A binder for this site on a DUF3024 domain-containing protein from Betaproteobacteria faces a mixed chemical problem. Leucine and aromatic side chains lie among charged groups and loop backbone, so covering the greasy surface risks taking water away from polar neighbours. The structures and effects described here are plausible model predictions that no experiment has verified.

Target sequence: MAFSEFELKRIEHIIGGYCINISPKDQVTWNLLHFDYDVDKQSITLVEVRPDWRDNTITRRSPFVKITYVKSSQIWKMYWLRQNLQWDRYEPCESVESLEEFVRVVSQDEYGCFFG

Starting binder, 94 residues: MTEEEYARLSDEELERRALEANRRLRAAEEPDEELVREMAQLIRHASNEVALAVLQRIRAEDPRLLILFFEAAAIAARERGARFGRIYELFRNL

Predicted complex (target, then binder):
């Protein structure tokens, strides 16, 4: 099912706040590369956003990591996008208990999977 | 130039070549794919300090060319497992 309005506000505060925090502060640079998130059903996906280099009128949103809520166990399963464009379990941390933990794990990027 | 030849370049030479590639990209009528790939090789082997210096110079001279720099960085990241961590640091402080 979909997230409630209250849950969406919480996602915007924590996940949206993280995306703003790691994105450029000036508008010119922000238009050339920034971070955002998408929500689909019970999944939250982080994306890199920048113009297509051949046609700057096209915006490219490139997903790299997501979490999916599992209601029965009240946990978030964590996945990352492999180079073959397949979502795979994020083995260093296969689940997180909160949105805050998710942000911490992504930001730490202990194994260089997201940011190198 | 071979992968091993790029790996032997000093930080100073990597920076100089990256800025030269940027000047050529700026002068070109259309984005030159070979120059973008050259930039990617230079970024791949550059320290984070050099990549930052190149980014800052490009932004000061013609920020539209950062689109090409970010594509070069993405190419380099895919070949080596990404360097977006330093790009985040650059953006946080801008």
């Amino acid at each position: 099912m979909a997230f409630s309005e209250f849950e969406l506000k919480r996602i915007e505060h924590i996940i949206g706040g993280y995306c703003i925090n790691i994105s450029p502060k000036d508008q010119v640079t922000w238009n050339l590369l920034h971070f955002d998130y998408d929500v689909d059903k019970q999944s939250i996906t982080l994306v890199e956003v920048r113009p297509d280099w051949r046609d700057n009128t096209i915006t490219r949103r490139s997903p790299f990591v997501k979490i999916t809520y599992v209601k029965s166990s009240q946990i978030w399963k964590m996945y990352w996008l492999r180079q073959n464009l397949q979502w795979d379990r994020y083995e260093p941390c296969e689940s997180v208990e909160s949105l805050e933990e998710f942000v911490r794990v992504v930001s730490q990027d202990e194994y260089g999977c997201f940011f190198g | 130039m071979t992968e091993e030849e790029y790996a032997r370049l000093s930080d100073e030479e990597l920076e100089r070549r990256a800025l030269e590639a940027n000047r050529r990209l700026r002068a070109a009528e259309e984005p030159d794919e070979e120059l973008v790939r050259e930039m990617a090789q230079l970024i791949r082997h550059a320290s984070n300090e050099v990549a930052l210096a190149v980014l800052q110079r490009i932004r000061a001279e013609d920020p539209r060319l950062l689109i090409l720099f970010f594509e070069a960085a993405a190419i380099a990241a895919r070949e080596r497992g990404a360097r977006f961590g330093r790009i985040y640091e650059l953006f946080r402080n801008l």

Each trial modifies the current lead, initially this starting binder.

## Trial 1: E33W and L94V

By the model's reckoning, the E33W/L94V variant is a stronger binder than the starting design. E33, in binder helix 3, lay against target W53 and paired with target R54, whereas the tryptophan finds no lasting partner. At the binder's tail, valine keeps only a light touch on target T29.

The pose shifts, letting binder E30 pair with R54, binder P63 meet target L32 and binder R64 hydrogen-bond to the W53 backbone. The gain may come from this rearrangement, and neither substitution can be credited alone. Both are carried forward.

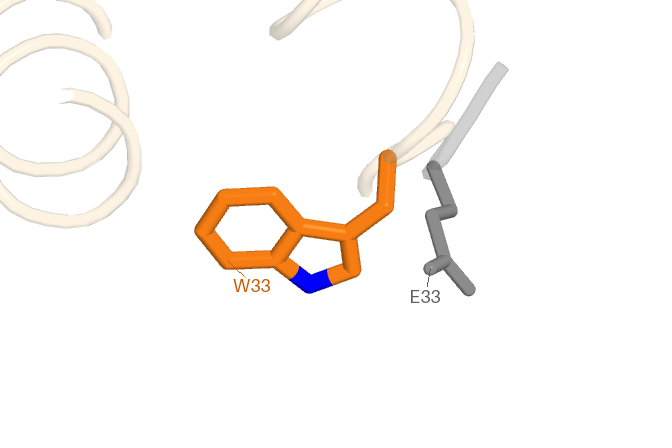
E33W with the old binder laid onto the new pose and no target residue near enough to draw; close-ups show old side chains in gray, new ones in orange and target residues in blue. Here and below, any dashes link polar atoms that lie close in one sampled model; the description keeps to bonds found in a majority of the models.

## Trial 2: F91L

F91L, compared with the current lead, is predicted to reduce affinity sharply. In binder helix 6, the phenylalanine rests against target P24, T29 and L33. Leucine only grazes the first two and loses L33. It is still hydrophobic, so this patch probably needs the reach and flat face of the ring. F91 stays.

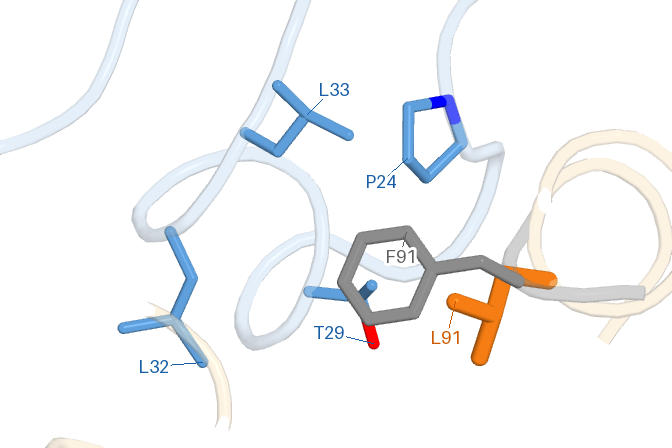
F91L beside target P24, T29, L32 and L33.

## Trial 3: R83A and R92E

Under R83A and R92E, the modelled interaction is strongly disfavoured. Binder R83, in the loop before helix 6, lay along target G112 and G116, and alanine barely reaches G116. Binder R92 hydrogen-bonded to the backbone of target I22, a bond that glutamate loses because it cannot donate to a carbonyl. Either loss could matter, and both arginines are retained.

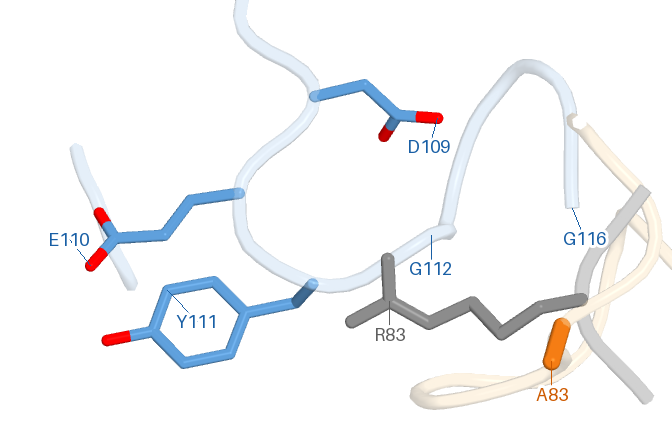
R83A with target D109, E110, Y111, G112 and G116.

## Trial 4: A82L and G85H

The A82L/G85H variant is expected to bind about as tightly as the current lead. Like alanine, leucine at binder loop position 82 only brushes target G116. Histidine keeps the backbone hydrogen bond from binder position 85 to target F115, lies against that residue and adds a backbone bond to G116. Binder E30 and R64 lose their contacts, perhaps cancelling any gain. The lead is unchanged.

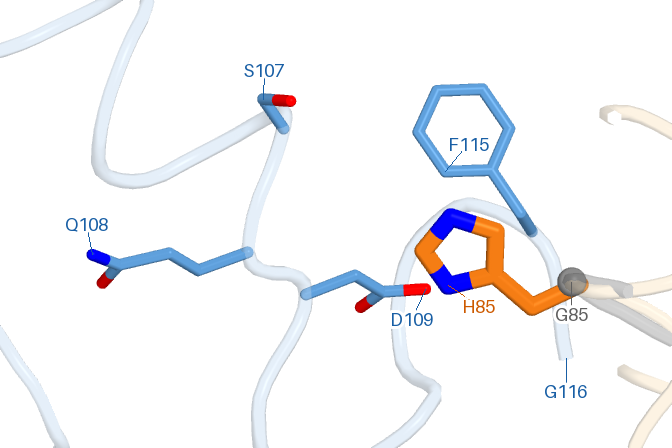
G85H near target D109, F115 and G116.

## Trial 5: L68A

Following L68A, the predicted complex is less stable. The leucine, in binder helix 5, covers part of target W53, which alanine scarcely reaches. Uncovering the indole probably costs more than a new contact between binder R64 and target N56 returns. L68 is kept.

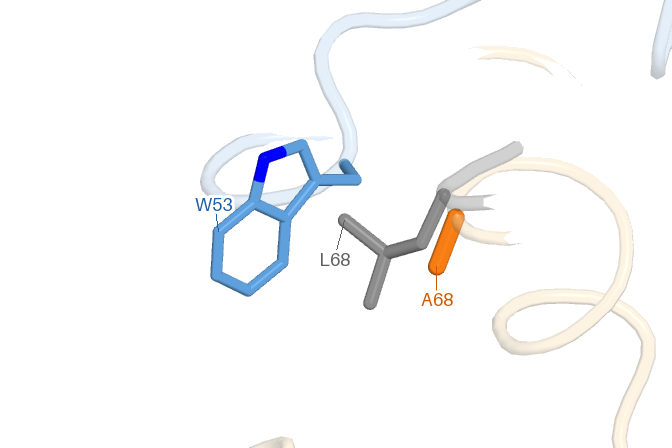
L68A next to target W53.

## Trial 6: I67Y and F91Q

The model rates the I67Y/F91Q variant a far weaker binder than the current lead. It cannot place the variant reliably, so the new contacts are unknown. Binder I67 sat among target L32, R50, P51 and W53, where tyrosine may be too bulky. Glutamine removes the binder's F91 ring, whose replacement was already costly alone. Both substitutions are dropped.

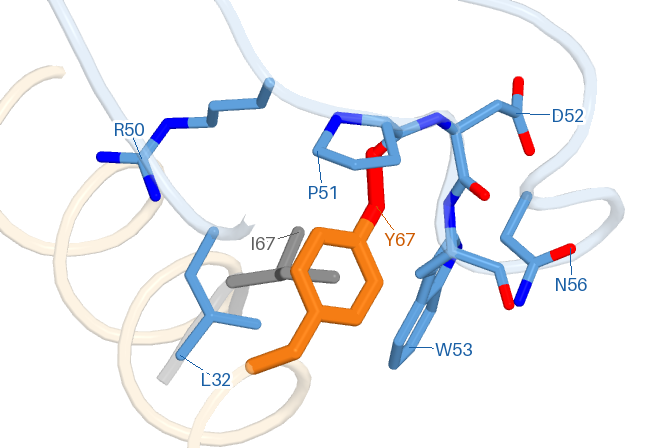
I67Y among target L32, R50, P51, W53 and N56.

## Trial 7: I67E

I67E is predicted to reduce affinity greatly, and no dependable binding arrangement emerges. Although target R50 is nearby, the isoleucine's other neighbours are L32, P51 and W53. A carboxylate would probably shed water there with little compensation. Together with the previous trial, this suggests a need for a compact hydrocarbon, and I67 stays.

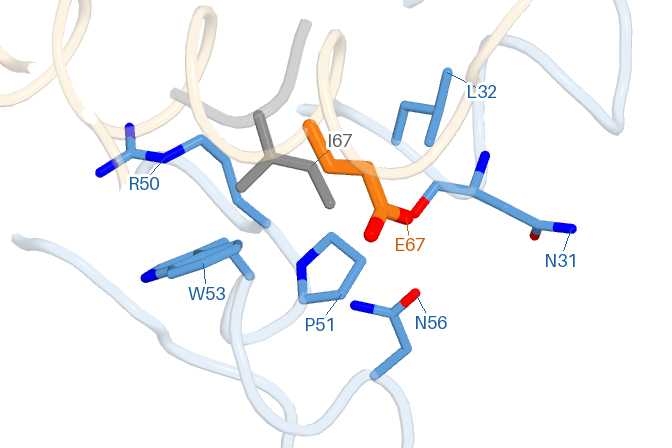
I67E laid onto the earlier design's pose, with target L32, R50, P51 and W53.

## Trial 8: E71R and F84Q

With E71R and F84Q, interaction is expected to be heavily disfavoured, and the binder's position becomes uncertain. E71, in binder helix 5, formed salt bridges with target R50 and R60, so arginine would bring like charges together. Binder F84 bonded to target F115 and G116 through its backbone, which glutamine could in principle also do. Charge reversal is the likelier cause, though it is not isolated. Neither change is kept.

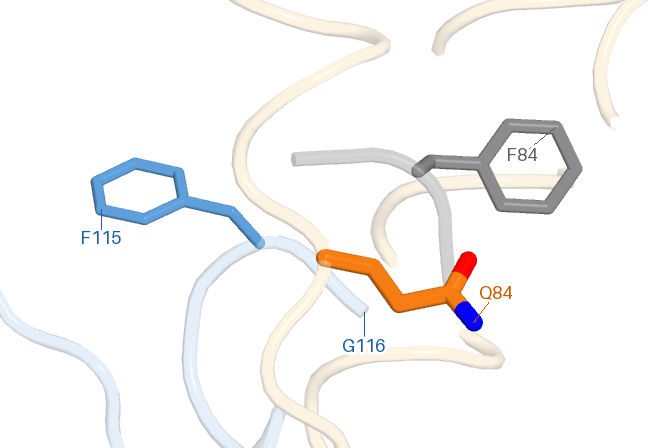
F84Q laid onto the earlier design's pose, beside target F115 and G116.

## Trial 9: P31E and E71D

In the model, the P31E/E71D variant binds much less tightly than the current lead. Glutamate at binder loop position 31 keeps the proline's contact with target W53 and takes over from binder E30 in pairing with target R54. Aspartate still bridges to target R50 and R60.

Binder R83 loses target G112, and binder F84 loses its backbone bond to target F115, but the contacts do not readily explain so large a drop. The pair is discarded.

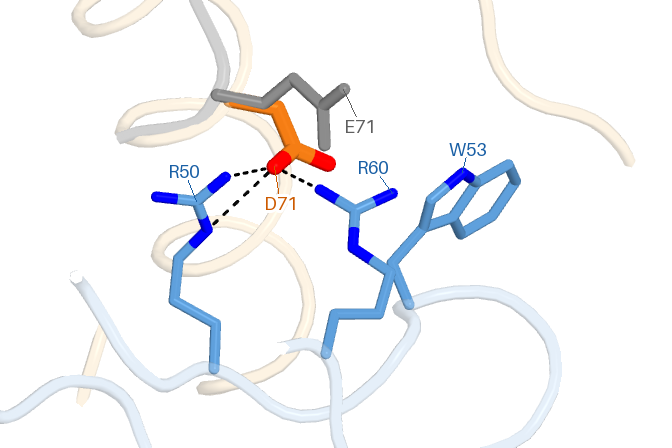
E71D with target R50, W53 and R60.

## Trial 10: Y88V

Following Y88V, the computed complex is far less stable. From binder helix 6, tyrosine lies against target L33, F35 and F115 and hydrogen-bonds to target E48. Valine holds none of these. A long aromatic with a polar tip seems well matched to a hydrophobic patch edged by a carboxylate, and Y88 remains.

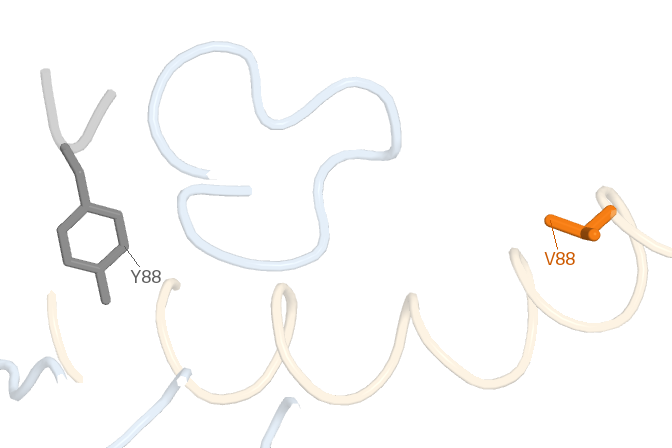
Y88V with the old binder laid onto the new pose and no target residue near enough to draw.

## Trial 11: P63A

By the model's estimate, P63A makes a weaker binder than the current lead. Both residues touch target L32 from binder helix 5, but binder E30 loses its salt bridge and binder R64 stops resting on target W53. Proline's rigidity may help position this end of the helix, so the effect could be indirect. P63 is retained.

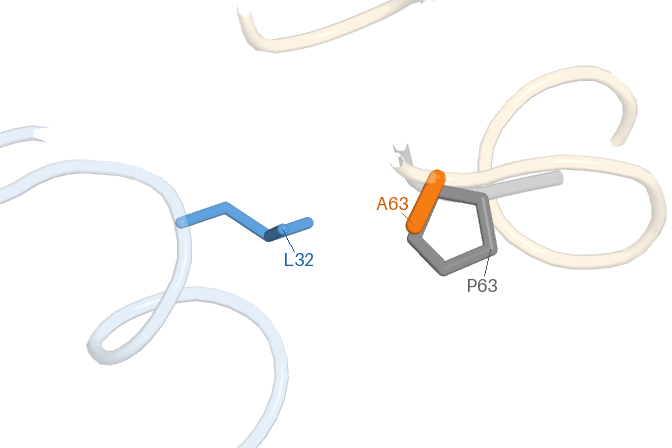
P63A beside target L32.

## Trial 12: R80D and R92K

R80D with R92K is predicted to lower affinity. Aspartate gives up the contacts that binder R80 made from helix 5 with target W80 and C113. Lysine at binder position 92 still touches target I22 but loses the backbone hydrogen bond, suggesting that positive charge alone may not replace arginine's geometry. The two effects cannot be separated, and neither substitution is adopted.

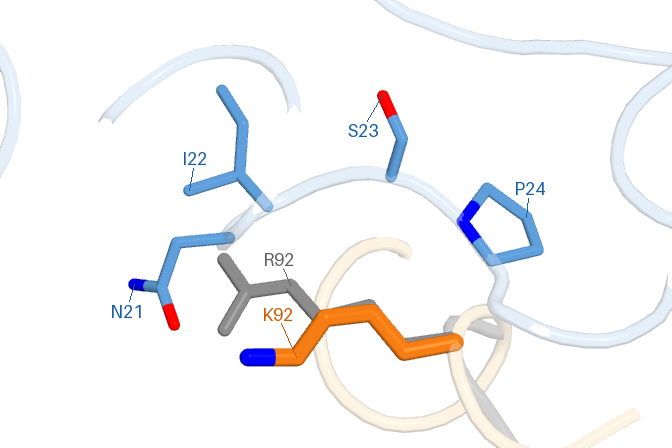
R92K alongside target N21, I22, S23 and P24.

## Trial 13: R83E and F84L

Under R83E and F84L, the predicted interaction is strongly disfavoured, with no trustworthy placement of the binder. These loop positions previously met target G112, F115 and G116. Glutamate may be repelled by nearby target D109, while leucine retains hydrophobic character and a backbone able to hydrogen-bond. This trial cannot divide the cost between them, and the lead stands.

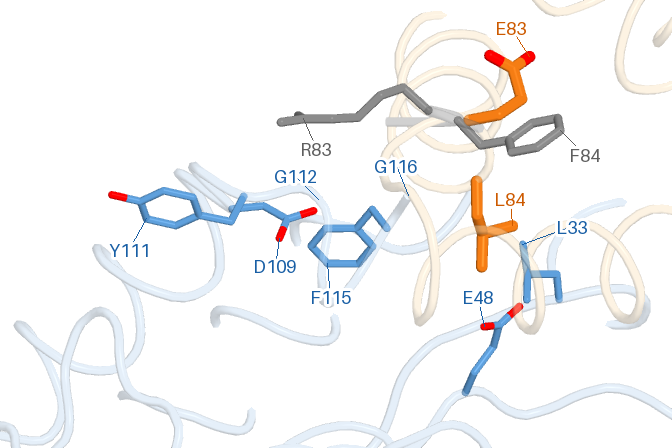
R83E and F84L laid onto the earlier design's pose, near target E48, D109, G112, F115 and G116.

## Trial 14: E71T and Y88R

The E71T/Y88R variant is expected to bind far less tightly than the current lead, and the model finds no convincing complex. Threonine cannot form the binder's salt bridges to target R50 and R60. Arginine might pair with target E48, but is a poor substitute for the tyrosine ring against target L33, F35 and F115. Both changes are set aside.

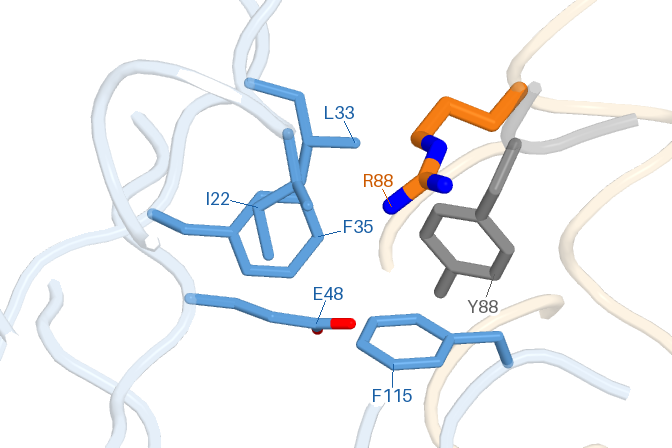
Y88R with target I22, L33, F35, E48 and F115.

## Trial 15: F70M and F84H

Following F70M and F84H, the modelled complex is less stable. Methionine in binder helix 5 only skims target L33, where phenylalanine sat firmly. The pose shifts, and histidine trades the backbone bonds of binder F84 for hydrogen bonds to target E48 and the F114 backbone, also touching target F64. Binder P31 leaves target W53. The new polar contacts apparently fail to offset the losses, and the pair is not kept.

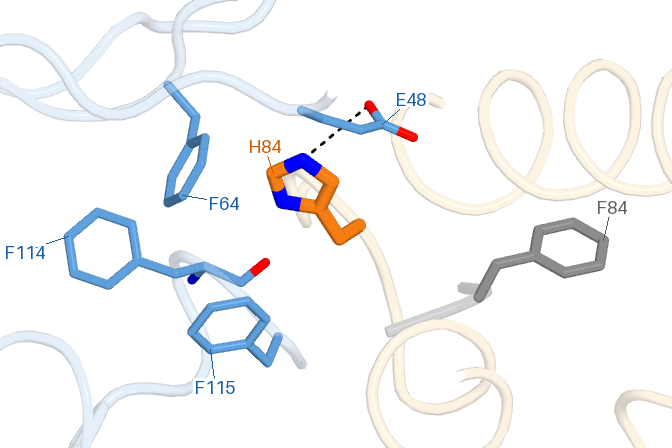
F84H with the old binder laid onto the new pose, showing target E48, F64, F114 and F115.

## Trial 16: R80T and F84M

By the model's reckoning, the R80T/F84M variant is a stronger binder than the current lead. Yet threonine loses the arginine's contacts with target W80 and C113, and methionine only brushes target F115 and G116, without the earlier backbone bonds.

Elsewhere, binder W33 settles against target W53, binder I67 reaches target N56 and binder F70 meets target R50, while binder E30 and R64 lose contacts. Better seating of the whole interface may explain the gain. Both substitutions join the lead.

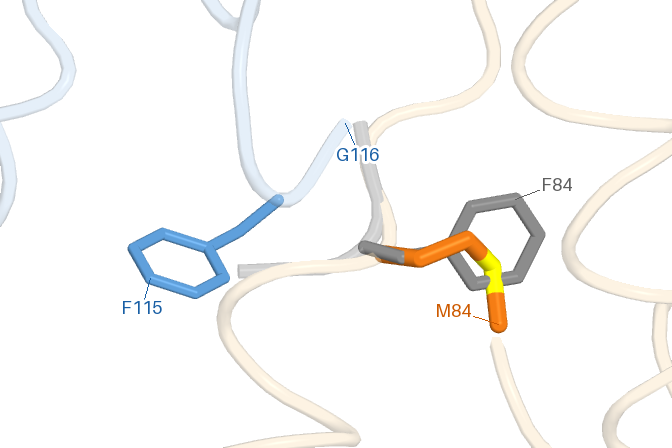
F84M beside target F115 and G116.

## Trial 17: M84L

M84L, compared with the current lead, is predicted to enhance affinity, and it is carried forward. Leucine only lightly touches target F115, while distant binder V94 gains a backbone hydrogen bond to target T29. The local contacts do not explain the improvement. It does point to R83E as the likelier problem in trial 13, although the surrounding sequence differs.

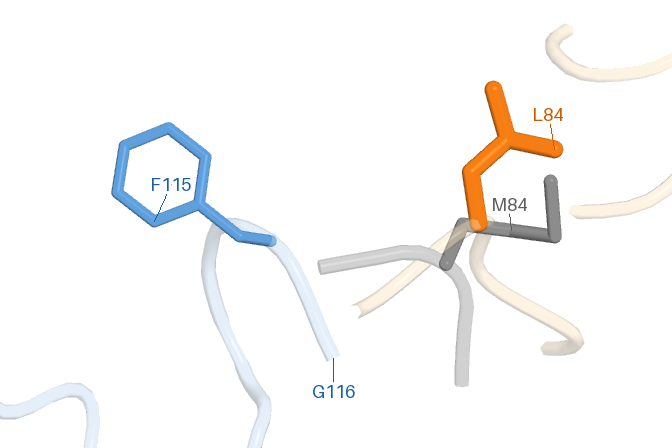
M84L beside target F115 and G116.

## Trial 18: L68V and Y88F

With L68V and Y88F, the computed interaction is strongly disfavoured. Valine at binder position 68 no longer holds target W53. Phenylalanine at binder position 88 keeps target L33 but loses F35, F115 and the hydrogen bond to E48, suggesting that the hydroxyl helps seat the ring. Each position also suffered when changed alone, so both may contribute. Neither substitution is kept.

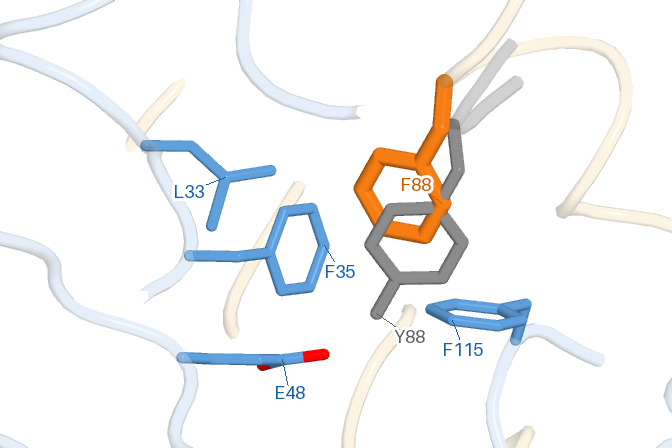
Y88F with target L33, F35, E48 and F115.

## What the predictions favor

The best design comes from trial 17 and differs from the start by E33W, R80T, F84L and L94V. It is predicted to bind far better than the starting binder, with a confidently modelled interface.

Final sequence: MTEEEYARLSDEELERRALEANRRLRAAEEPDWELVREMAQLIRHASNEVALAVLQRIRAEDPRLLILFFEAAAIAARETGARLGRIYELFRNV

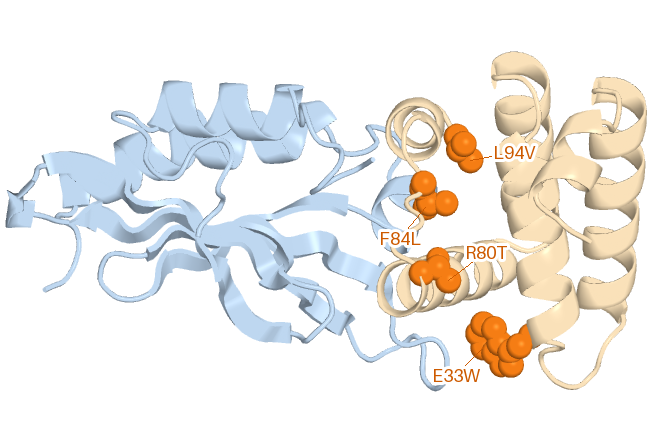
The final complex, with the target in pale blue, the binder in pale orange and side chains that differ from the start as orange spheres.

The predictions favor hydrophobic cover for target L32 and W53, centred on a compact isoleucine at binder position 67 and a full-length leucine at 68, with proline at 63. Binder helix 6 needs aromatics: tyrosine at 88 to span target L33, F35 and F115 while bonding to E48, and phenylalanine at 91 for target P24, T29 and L33. These preferences each have support from a single substitution.

Paired substitutions suggest, less firmly, keeping binder F70 against target L33, binder E71 opposite target R50, and binder R83 and R92 as hydrogen-bond donors to target backbone. Binder positions 80, 82 and 85 appear more tolerant, and leucine is preferred over methionine at 84.

The changes to avoid are charge at binder position 67, smaller side chains at 68, 88 or 91 and, more tentatively, charge reversal at 71, 83 or 92.